The site addressed here, on a glutaredoxin family arsenate reductase from Spirochaetaceae, mixes exposed aromatic rings with acidic side chains. A binder must cover the nonpolar surface while leaving the neighboring carboxylates either solvated or paired with polar groups.

Target sequence: MQIFGTRKCKQTQKAERFLKERGIDYQFVDLTQKAMSPRELDSVAASIGGHHLLMDEESKAFQKRGMAWMEYDPREELLEHPELLRTPIIRKQPKAMVGFDADQLQELIG

Starting nanobody (VHH) sequence: QVQLQESGGGLVQPGGSLRLSCAASGTILSETIFGWYRQAPGKERELVASILMSGATFYAESVEGRFTISRDNVKNTLYLQMNSLKPEDTAMYYCRDRIDKSWGQGTQVTVSS

The predicted pose of the binder on its target:
């Protein structure tokens, strides 16, 4: 199981705590240090229902880039600018989820 | 498979109001970004209002304060409320799913005395 997120993201911290309390092993991927690979992003997007659903429209990066008023390719933007991603992304192949929700995460665990 | 059907256009006097509707199918309004565009004769289509997945709204300077974009997720319908209409608002108005890049067929708005 993988968690993609940032150390400062409170939702990411909640997801990590939820797994640790249940003794579930996971790999943490720090998005401030490493972007998602195309294969990782495409797999998550397929599970979620599209790349656009991984976009954090409320992020400072989205606002500073003026993306509300421009047309963009969600996949291309998220590959190049991981700071645009909603966090956490929690992956247990072939399934994934975005954000922290205890019921959804328990469903993902199995 | 996204299908968009605009309605509510017509002839209106300067200072009048119209409400445009865009009935959508094959898409979930809260899971995509929508825009209202307009095209006057001999001009390119221009974005006049946008609504993000979050529900945040944005407007072209020329219509800000006069136009309001909204959506009804139950009816799966996008709206454009147009107040204080001016002759320069005369155009074909289109809704667009900005992620799927789908267009509606348009509805004509004519502002004339």
């Amino acid at each position: 199981m993988q968690i993609f997120g940032t150390r400062k993201c409170k939702q990411t911290q909640k997801a990590e705590r939820f797994l640790k309390e249940r003794g579930i092993d996971y790999q943490f991927v720090d998005l401030t240090q490493k972007a998602m690979s195309p294969r990782e992003l495409d797999s998550v997007a397929a599970s979620i229902g599209g790349h656009h659903l991984l976009m954090d429209e409320e992020s400072k990066a989205f606002q500073k880039r003026g993306m509300a008023w421009m047309e963009y390719d969600p996949r291309e933007e998220l590959l190049e600018h991981p700071e645009l991603l909603r966090t956490p992304i929690i992956r247990k192949q072939p399934k994934a989820m975005v954000g922290f929700d205890a019921d959804q995460l328990q469903e993902l665990i199995g | 498979q996204v299908q968009l059907q605009e309605s509510g256009g017509g002839l209106v006097q300067p200072g009048g109001s119209l409400r445009l509707s865009c009935a959508a199918s094959g898409t979930i309004l809260s899971e995509t970004i929508f825009g209202w565009y307009r095209q006057a004769p001999g001009k390119e289509r221009e974005l006049v209002a946008s609504i993000l997945m979050s529900g945040a709204t944005f407007y072209a300077e020329s219509v800000e304060g006069r136009f309001t974009i909204s959506r009804d997720n139950v009816k799966n319908t996008l709206y454009l409320q147009m107040n204080s209409l001016k002759p320069e608002d005369t155009a074909m108005y289109y809704c667009r799913d900005r992620i799927d890049k789908s267009w509606g067929q348009g509805t004509q708005v004519t502002v004339s005395s």

Residues are numbered sequentially along each chain, without an antibody convention. All structures and outcomes are computational predictions, and none has been confirmed by experiment.

Initially, the binder's CDR2 loop lies against target Glu57, Phe62, Ala68 and Trp69, with framework residues also covering that tryptophan. CDR1 and CDR3 meet target His52, and CDR3 supplies a salt bridge to target Glu71. Each variant is made from and compared with the current lead, the best design up to that point.

The variant I28T+R98I+I99V is strongly disfavored by the calculation and has no reliable placement on the target. Binder Ile28 has no steady contact to lose, but Arg98 hydrogen-bonds to the backbone of target Ala68 and Met70, and binder Ile99 rests on target His52. An isoleucine side chain cannot donate those bonds, a plausible contributor to the loss.

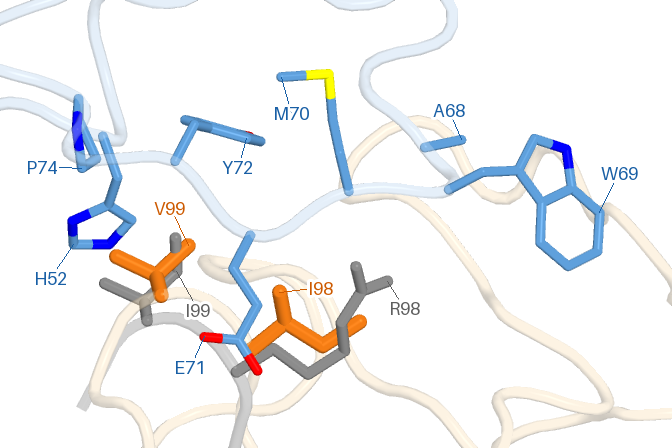
R98I+I99V near target His52, Ala68, Met70 and Glu71, with old side chains gray, new ones orange and target residues blue. These views use one predicted model apiece and draw its polar contacts as dashes; the description keeps to bonds found in a majority of the models.

With F58L+I99L, predicted binding is reduced. Binder Leu58 still meets target Ala68 and Trp69, and Leu99 reaches target Tyr72 as well as His52. Elsewhere, however, binder Ser50 and Ala60 leave target Trp69, and binder Leu52 leaves target Phe62, suggesting a looser overall fit.

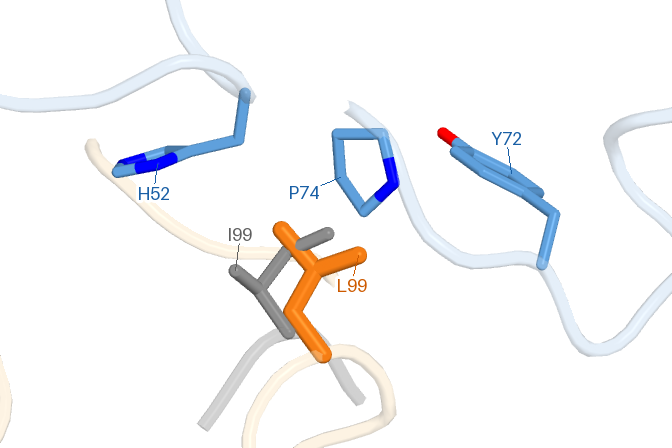
I99L beside target His52, Tyr72 and Pro74.

I33L+L52Y is predicted to be highly deleterious, and the complex becomes uncertain. In the current lead, binder Ile33 contacts target Tyr72, while binder Leu52 nestles among target Glu57, Phe62 and Ala68, a space that may be too small for tyrosine.

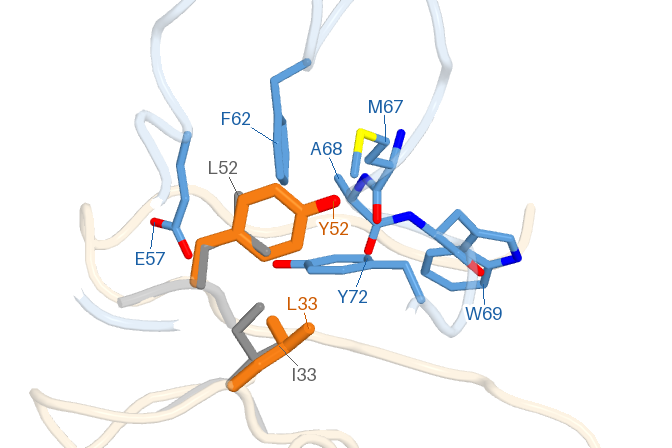
I33L+L52Y overlaid on the earlier pose, near target Glu57, Phe62, Ala68 and Tyr72.

L52I+I99W is expected to be a much weaker binder, without a dependable docking geometry. The first swap only moves a methyl branch in CDR2; the second puts a bulky indole where Ile99 meets target His52. Crowding there is plausible, although the effects are not separated.

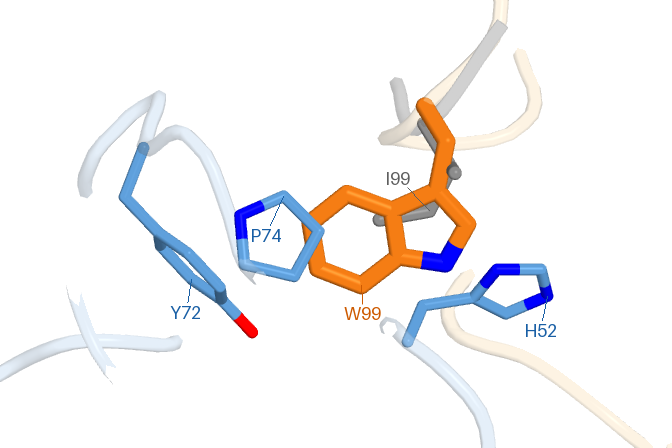
I99W with target His52, Tyr72 and Pro74.

E31L+I33V+F58V is favored by the calculation and becomes the current lead. Binder Leu31 preserves the backbone hydrogen bond to target His52 and offers target Leu53 a nonpolar neighbor in place of an acid. Binder Val33 now only grazes target Tyr72 and Glu57, while Val58 keeps its contact with target Ala68 and Trp69; binder Ser50 loses that tryptophan. Less negative charge or less bulk may help, but the contacts show no clear cause.

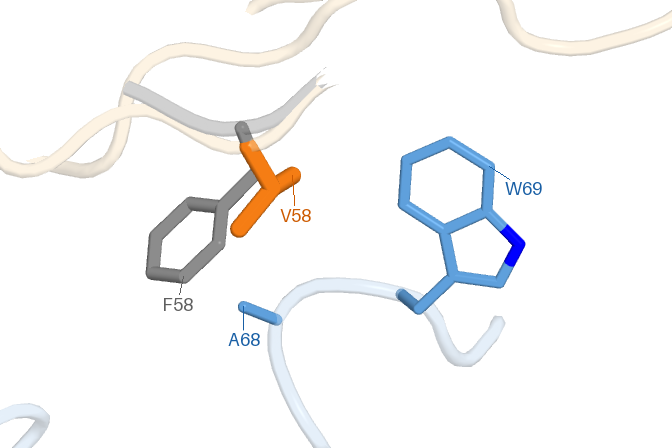
F58V against target Ala68 and Trp69.

Predicted binding is improved by F34M+S54T+D100R, and these swaps are carried forward. Binder Thr54 retains serine's backbone hydrogen bond to target Glu57, adds further hydrogen bonding to it, and lies against target Glu57 and Glu58. Binder Met34, like the phenylalanine, has no steady contact. Arg100 brushes target His52, and replacing an unengaged aspartate with a cation may suit this acidic site.

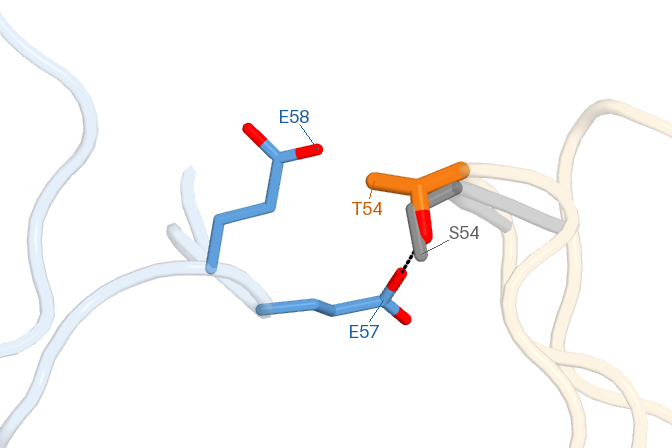
S54T beside target Glu57 and Glu58.

The calculation strongly disfavors R96H+I99L and cannot place it with confidence. Binder Arg96 forms a salt bridge with target Glu71, which the shorter, mostly neutral histidine is unlikely to sustain. The accompanying swap reshapes the side chain facing target His52.

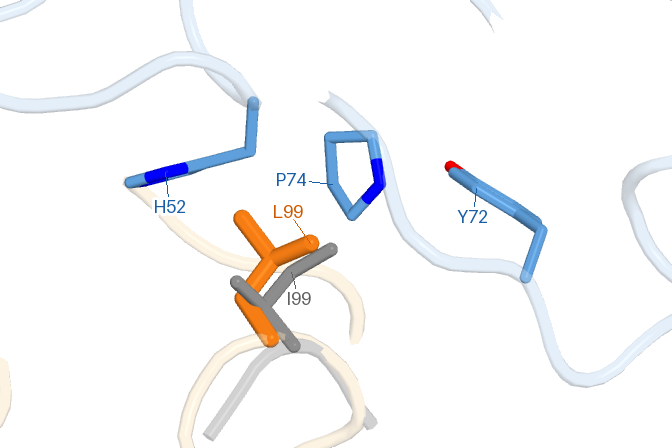
I99L superimposed on the earlier pose, with target His52, Tyr72 and Pro74.

For L52H+R96Y, predicted binding is sharply reduced, and no well-defined complex emerges. A polar ring replaces the leucine against target Glu57 and Ala68, while tyrosine removes the charge paired with target Glu71. Either could be responsible.

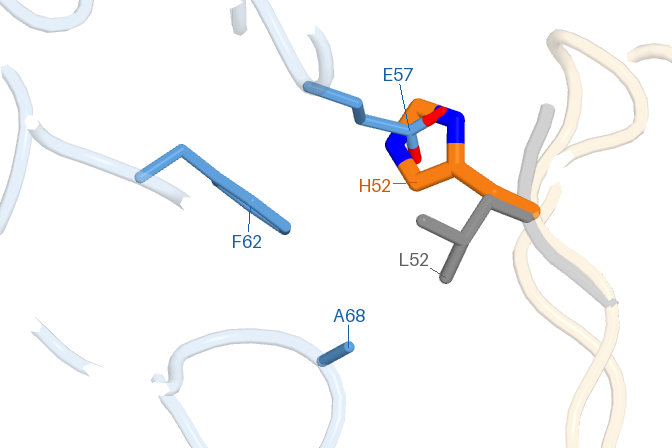
L52H laid onto the earlier pose, among target Glu57, Phe62 and Ala68.

L31R+L52W+V58Y is expected to bind far more weakly, and its orientation is unresolved. It places a charge beside target Leu53 and large rings where binder Leu52 and Val58 share target Ala68. Those rings may compete for limited room.

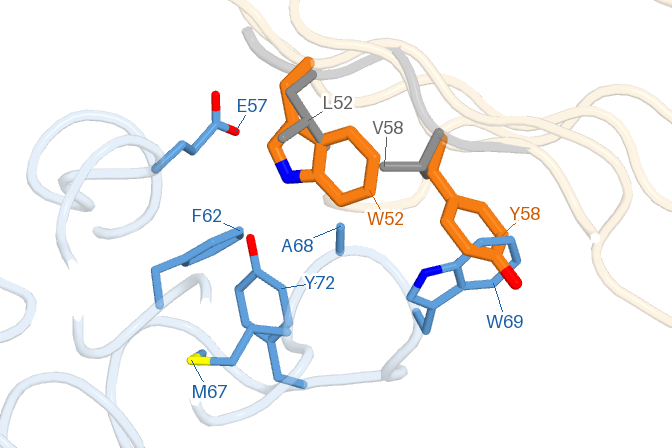
L52W+V58Y overlaid on the earlier pose, near target Glu57, Phe62, Ala68 and Trp69.

M53N+R98F+I99Q is predicted to be severely deleterious, leaving no trustworthy arrangement. Polar amides replace binder Met53 and Ile99, which both cover target His52. Phenylalanine, moreover, can reproduce neither the hydrogen bonds from binder Arg98 to the target backbone nor its salt bridge to target Glu71 in the current lead.

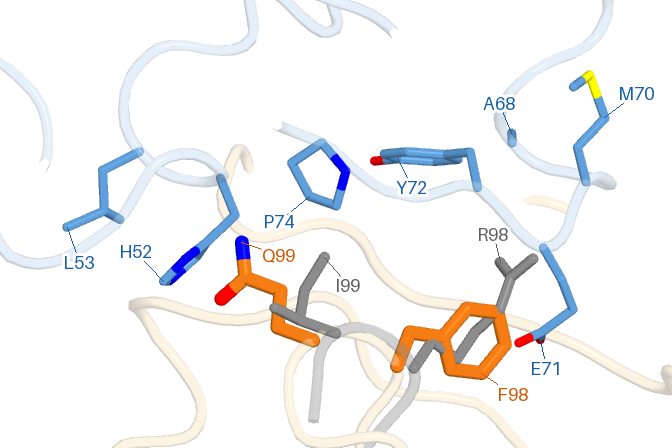
R98F+I99Q set onto the earlier pose, near target His52, Ala68, Met70 and Glu71.

L31D+R100I leaves predicted binding essentially unchanged and is not adopted. Binder Asp31 keeps the backbone bond to target His52 and the contact with target Leu53, consistent with a role that depends little on the side chain. Ile100 gives up the arginine's marginal touch on target His52, and binder Leu52 regains target Phe62.

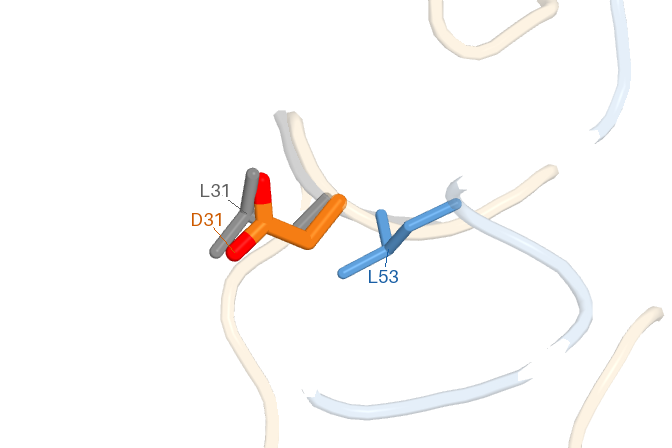
L31D next to target Leu53.

A much weaker binder is expected from L52H+M53N+Y59W, which yields no credible bound structure. Binder Tyr59 only skims target Trp69, whereas binder Leu52 and Met53 both press against target Glu57. Making that nonpolar pair polar seems the likelier cause.

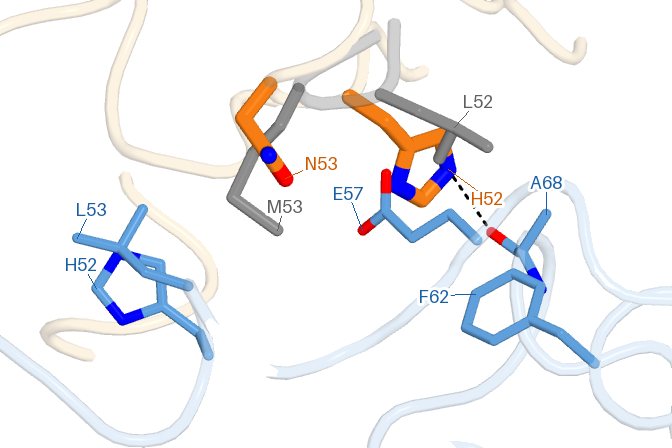
L52H+M53N with target His52, Leu53, Glu57, Phe62 and Ala68.

L31M+L52V+T54I is predicted to be neutral, so the current lead stands. Binder Met31 and Val52 preserve their predecessors' contacts. Ile54 loses the hydroxyl's bond to target Glu57 but keeps the backbone bond and the packing, while binder Arg98 gains a bond to the backbone of target Trp69. The hydroxyl appears dispensable in this combination.

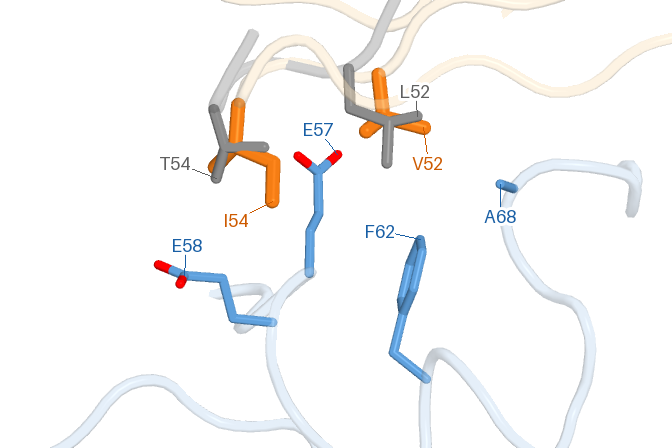
L52V+T54I beside target Glu57, Glu58, Phe62 and Ala68.

Predicted binding falls steeply with L31D+L52F+V58L. Binder Phe52 adds contact with target Phe62 and Leu58 retains target Ala68 and Trp69, but Asp31 leaves target Leu53. Binder Thr54 also loses its side-chain bond to target Glu57, and Arg98 its salt bridge to target Glu71. Since Asp31 is tolerated in an earlier variant, the larger CDR2 residues may be displacing the binder.

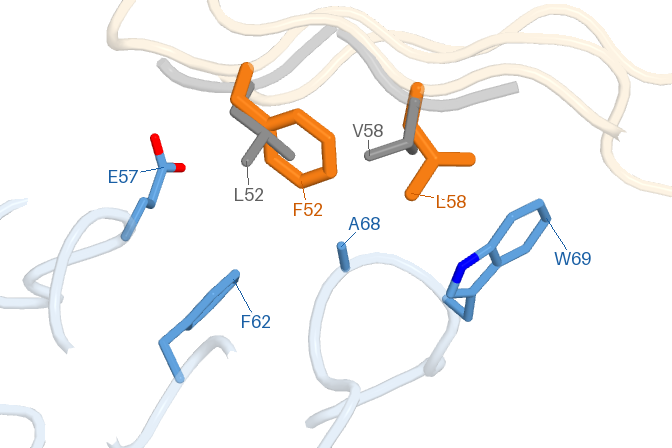
L52F+V58L against target Glu57, Phe62, Ala68 and Trp69.

V33Y+I99F is heavily disfavored by the calculation. Binder Tyr33 settles on target Tyr72, which valine only grazes, and Phe99 reaches target Pro74 in addition to His52. Binder Arg98 gains a bond to the backbone of target Trp69, yet both it and binder Lys101 lose their salt bridges to target Glu71. The extra aromatic packing may come at the expense of charge pairing.

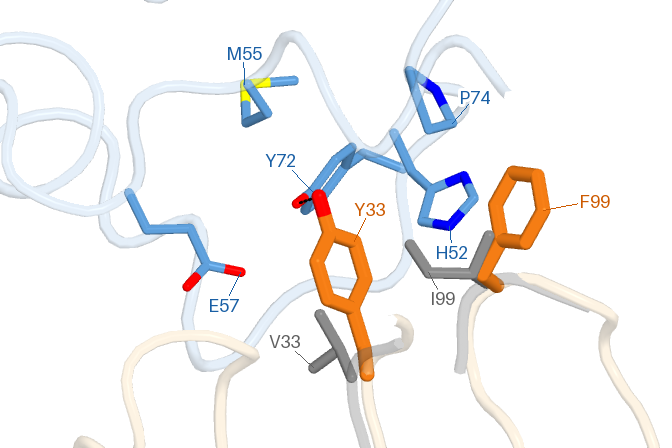
V33Y+I99F near target His52, Met55, Glu57, Tyr72 and Pro74.

T32R+Y59A+I99L is predicted to be strongly deleterious. Binder positions 32 and 59 remain at the fringes of target His52 and Trp69, respectively. Leu99 abandons target His52 for Tyr72 and Pro74, and binder Lys101 loses its salt bridge to target Glu71. A new bond from binder Arg98 to the backbone of target Trp69 apparently does not compensate.

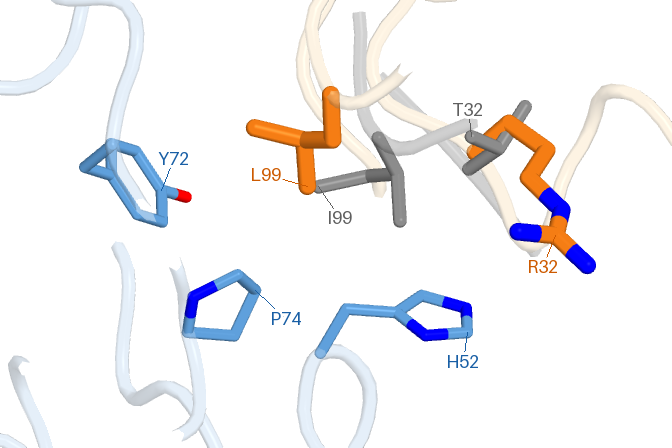
T32R+I99L with target His52, Tyr72 and Pro74.

L52I+T54N is expected to be a stronger binder and becomes the current lead. Binder Ile52 adds target Phe62 to its contacts with Glu57 and Ala68, and binder Ile99 gains target Tyr72. Asn54 keeps only the backbone bond to target Glu57. Binder Arg98 trades its salt bridge to target Glu71 for a bond to the backbone of target Trp69, and binder Tyr37 loses its hydrogen bond to that glutamate. Better nonpolar fit may outweigh these polar losses, which also points to I99W as the likelier liability in L52I+I99W.

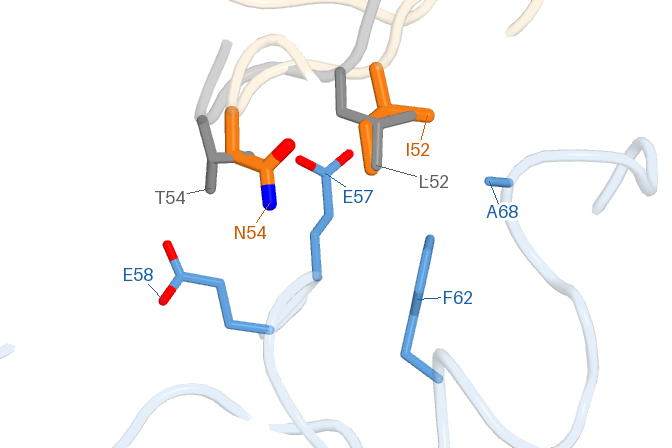
L52I+T54N beside target Glu57, Glu58, Phe62 and Ala68.

With M53K+V58I+I99H, predicted binding is greatly reduced and the binder's position becomes indeterminate. Lysine brings a charge to where methionine covers target His52 and Glu57, isoleucine adds bulk against target Ala68 and Trp69, and histidine puts a polar ring beside target His52, Tyr72 and Pro74. Their individual effects cannot be distinguished.

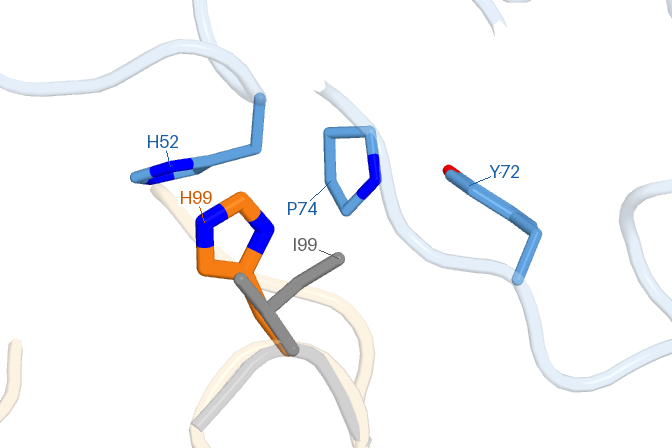
I99H overlaid on the earlier pose, with target His52, Tyr72 and Pro74.

The best design overall is the L52I+T54N variant, which differs from the start by E31L+I33V+F34M+L52I+S54N+F58V+D100R. Its interface is modelled with confidence, and its predicted binding is far better than that of the starting nanobody.

Final sequence: QVQLQESGGGLVQPGGSLRLSCAASGTILSLTVMGWYRQAPGKERELVASIIMNGATVYAESVEGRFTISRDNVKNTLYLQMNSLKPEDTAMYYCRDRIRKSWGQGTQVTVSS

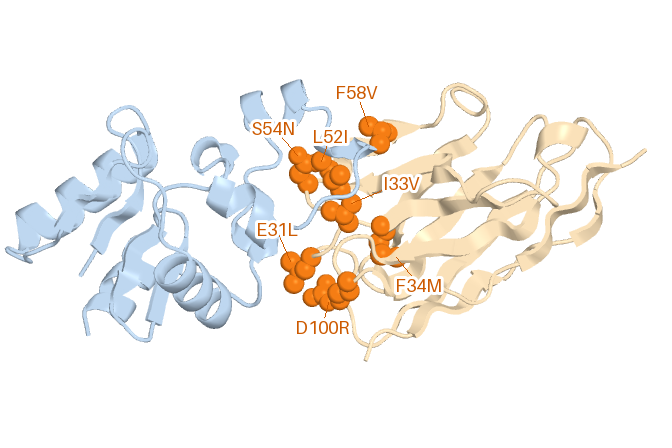
The whole final complex, with the target pale blue, the binder pale orange and side chains that differ from the start as orange spheres.

Against this target, the predictions favor moderately sized nonpolar side chains, supported by backbone hydrogen bonds and arginines. Binder position 52 suits a branched aliphatic residue, isoleucine in the best design, against target Glu57, Phe62 and Ala68. Binder Ile99 covers target His52, Tyr72 and Pro74, and Met53 spans target His52 and Glu57. Binder Val58 and framework Leu47 cover target Trp69. Binder Arg96 pairs with target Glu71, while Arg98 donates hydrogen bonds to the target backbone from Ala68 to Met70. Binder positions 31 and 54 bond through their own backbones to target His52 and Glu57, respectively, and accept varied side chains.

The calculations disfavor variants that put rings at binder position 52, make position 53 polar, enlarge Val58, remove Arg96 or Arg98, or replace Ile99, even with leucine or valine. Because every swap is made alongside others, these preferences are inferences from recurring patterns. Together they favor preserving the arginines and refining the shape of the aliphatic contacts over adding aromatic bulk.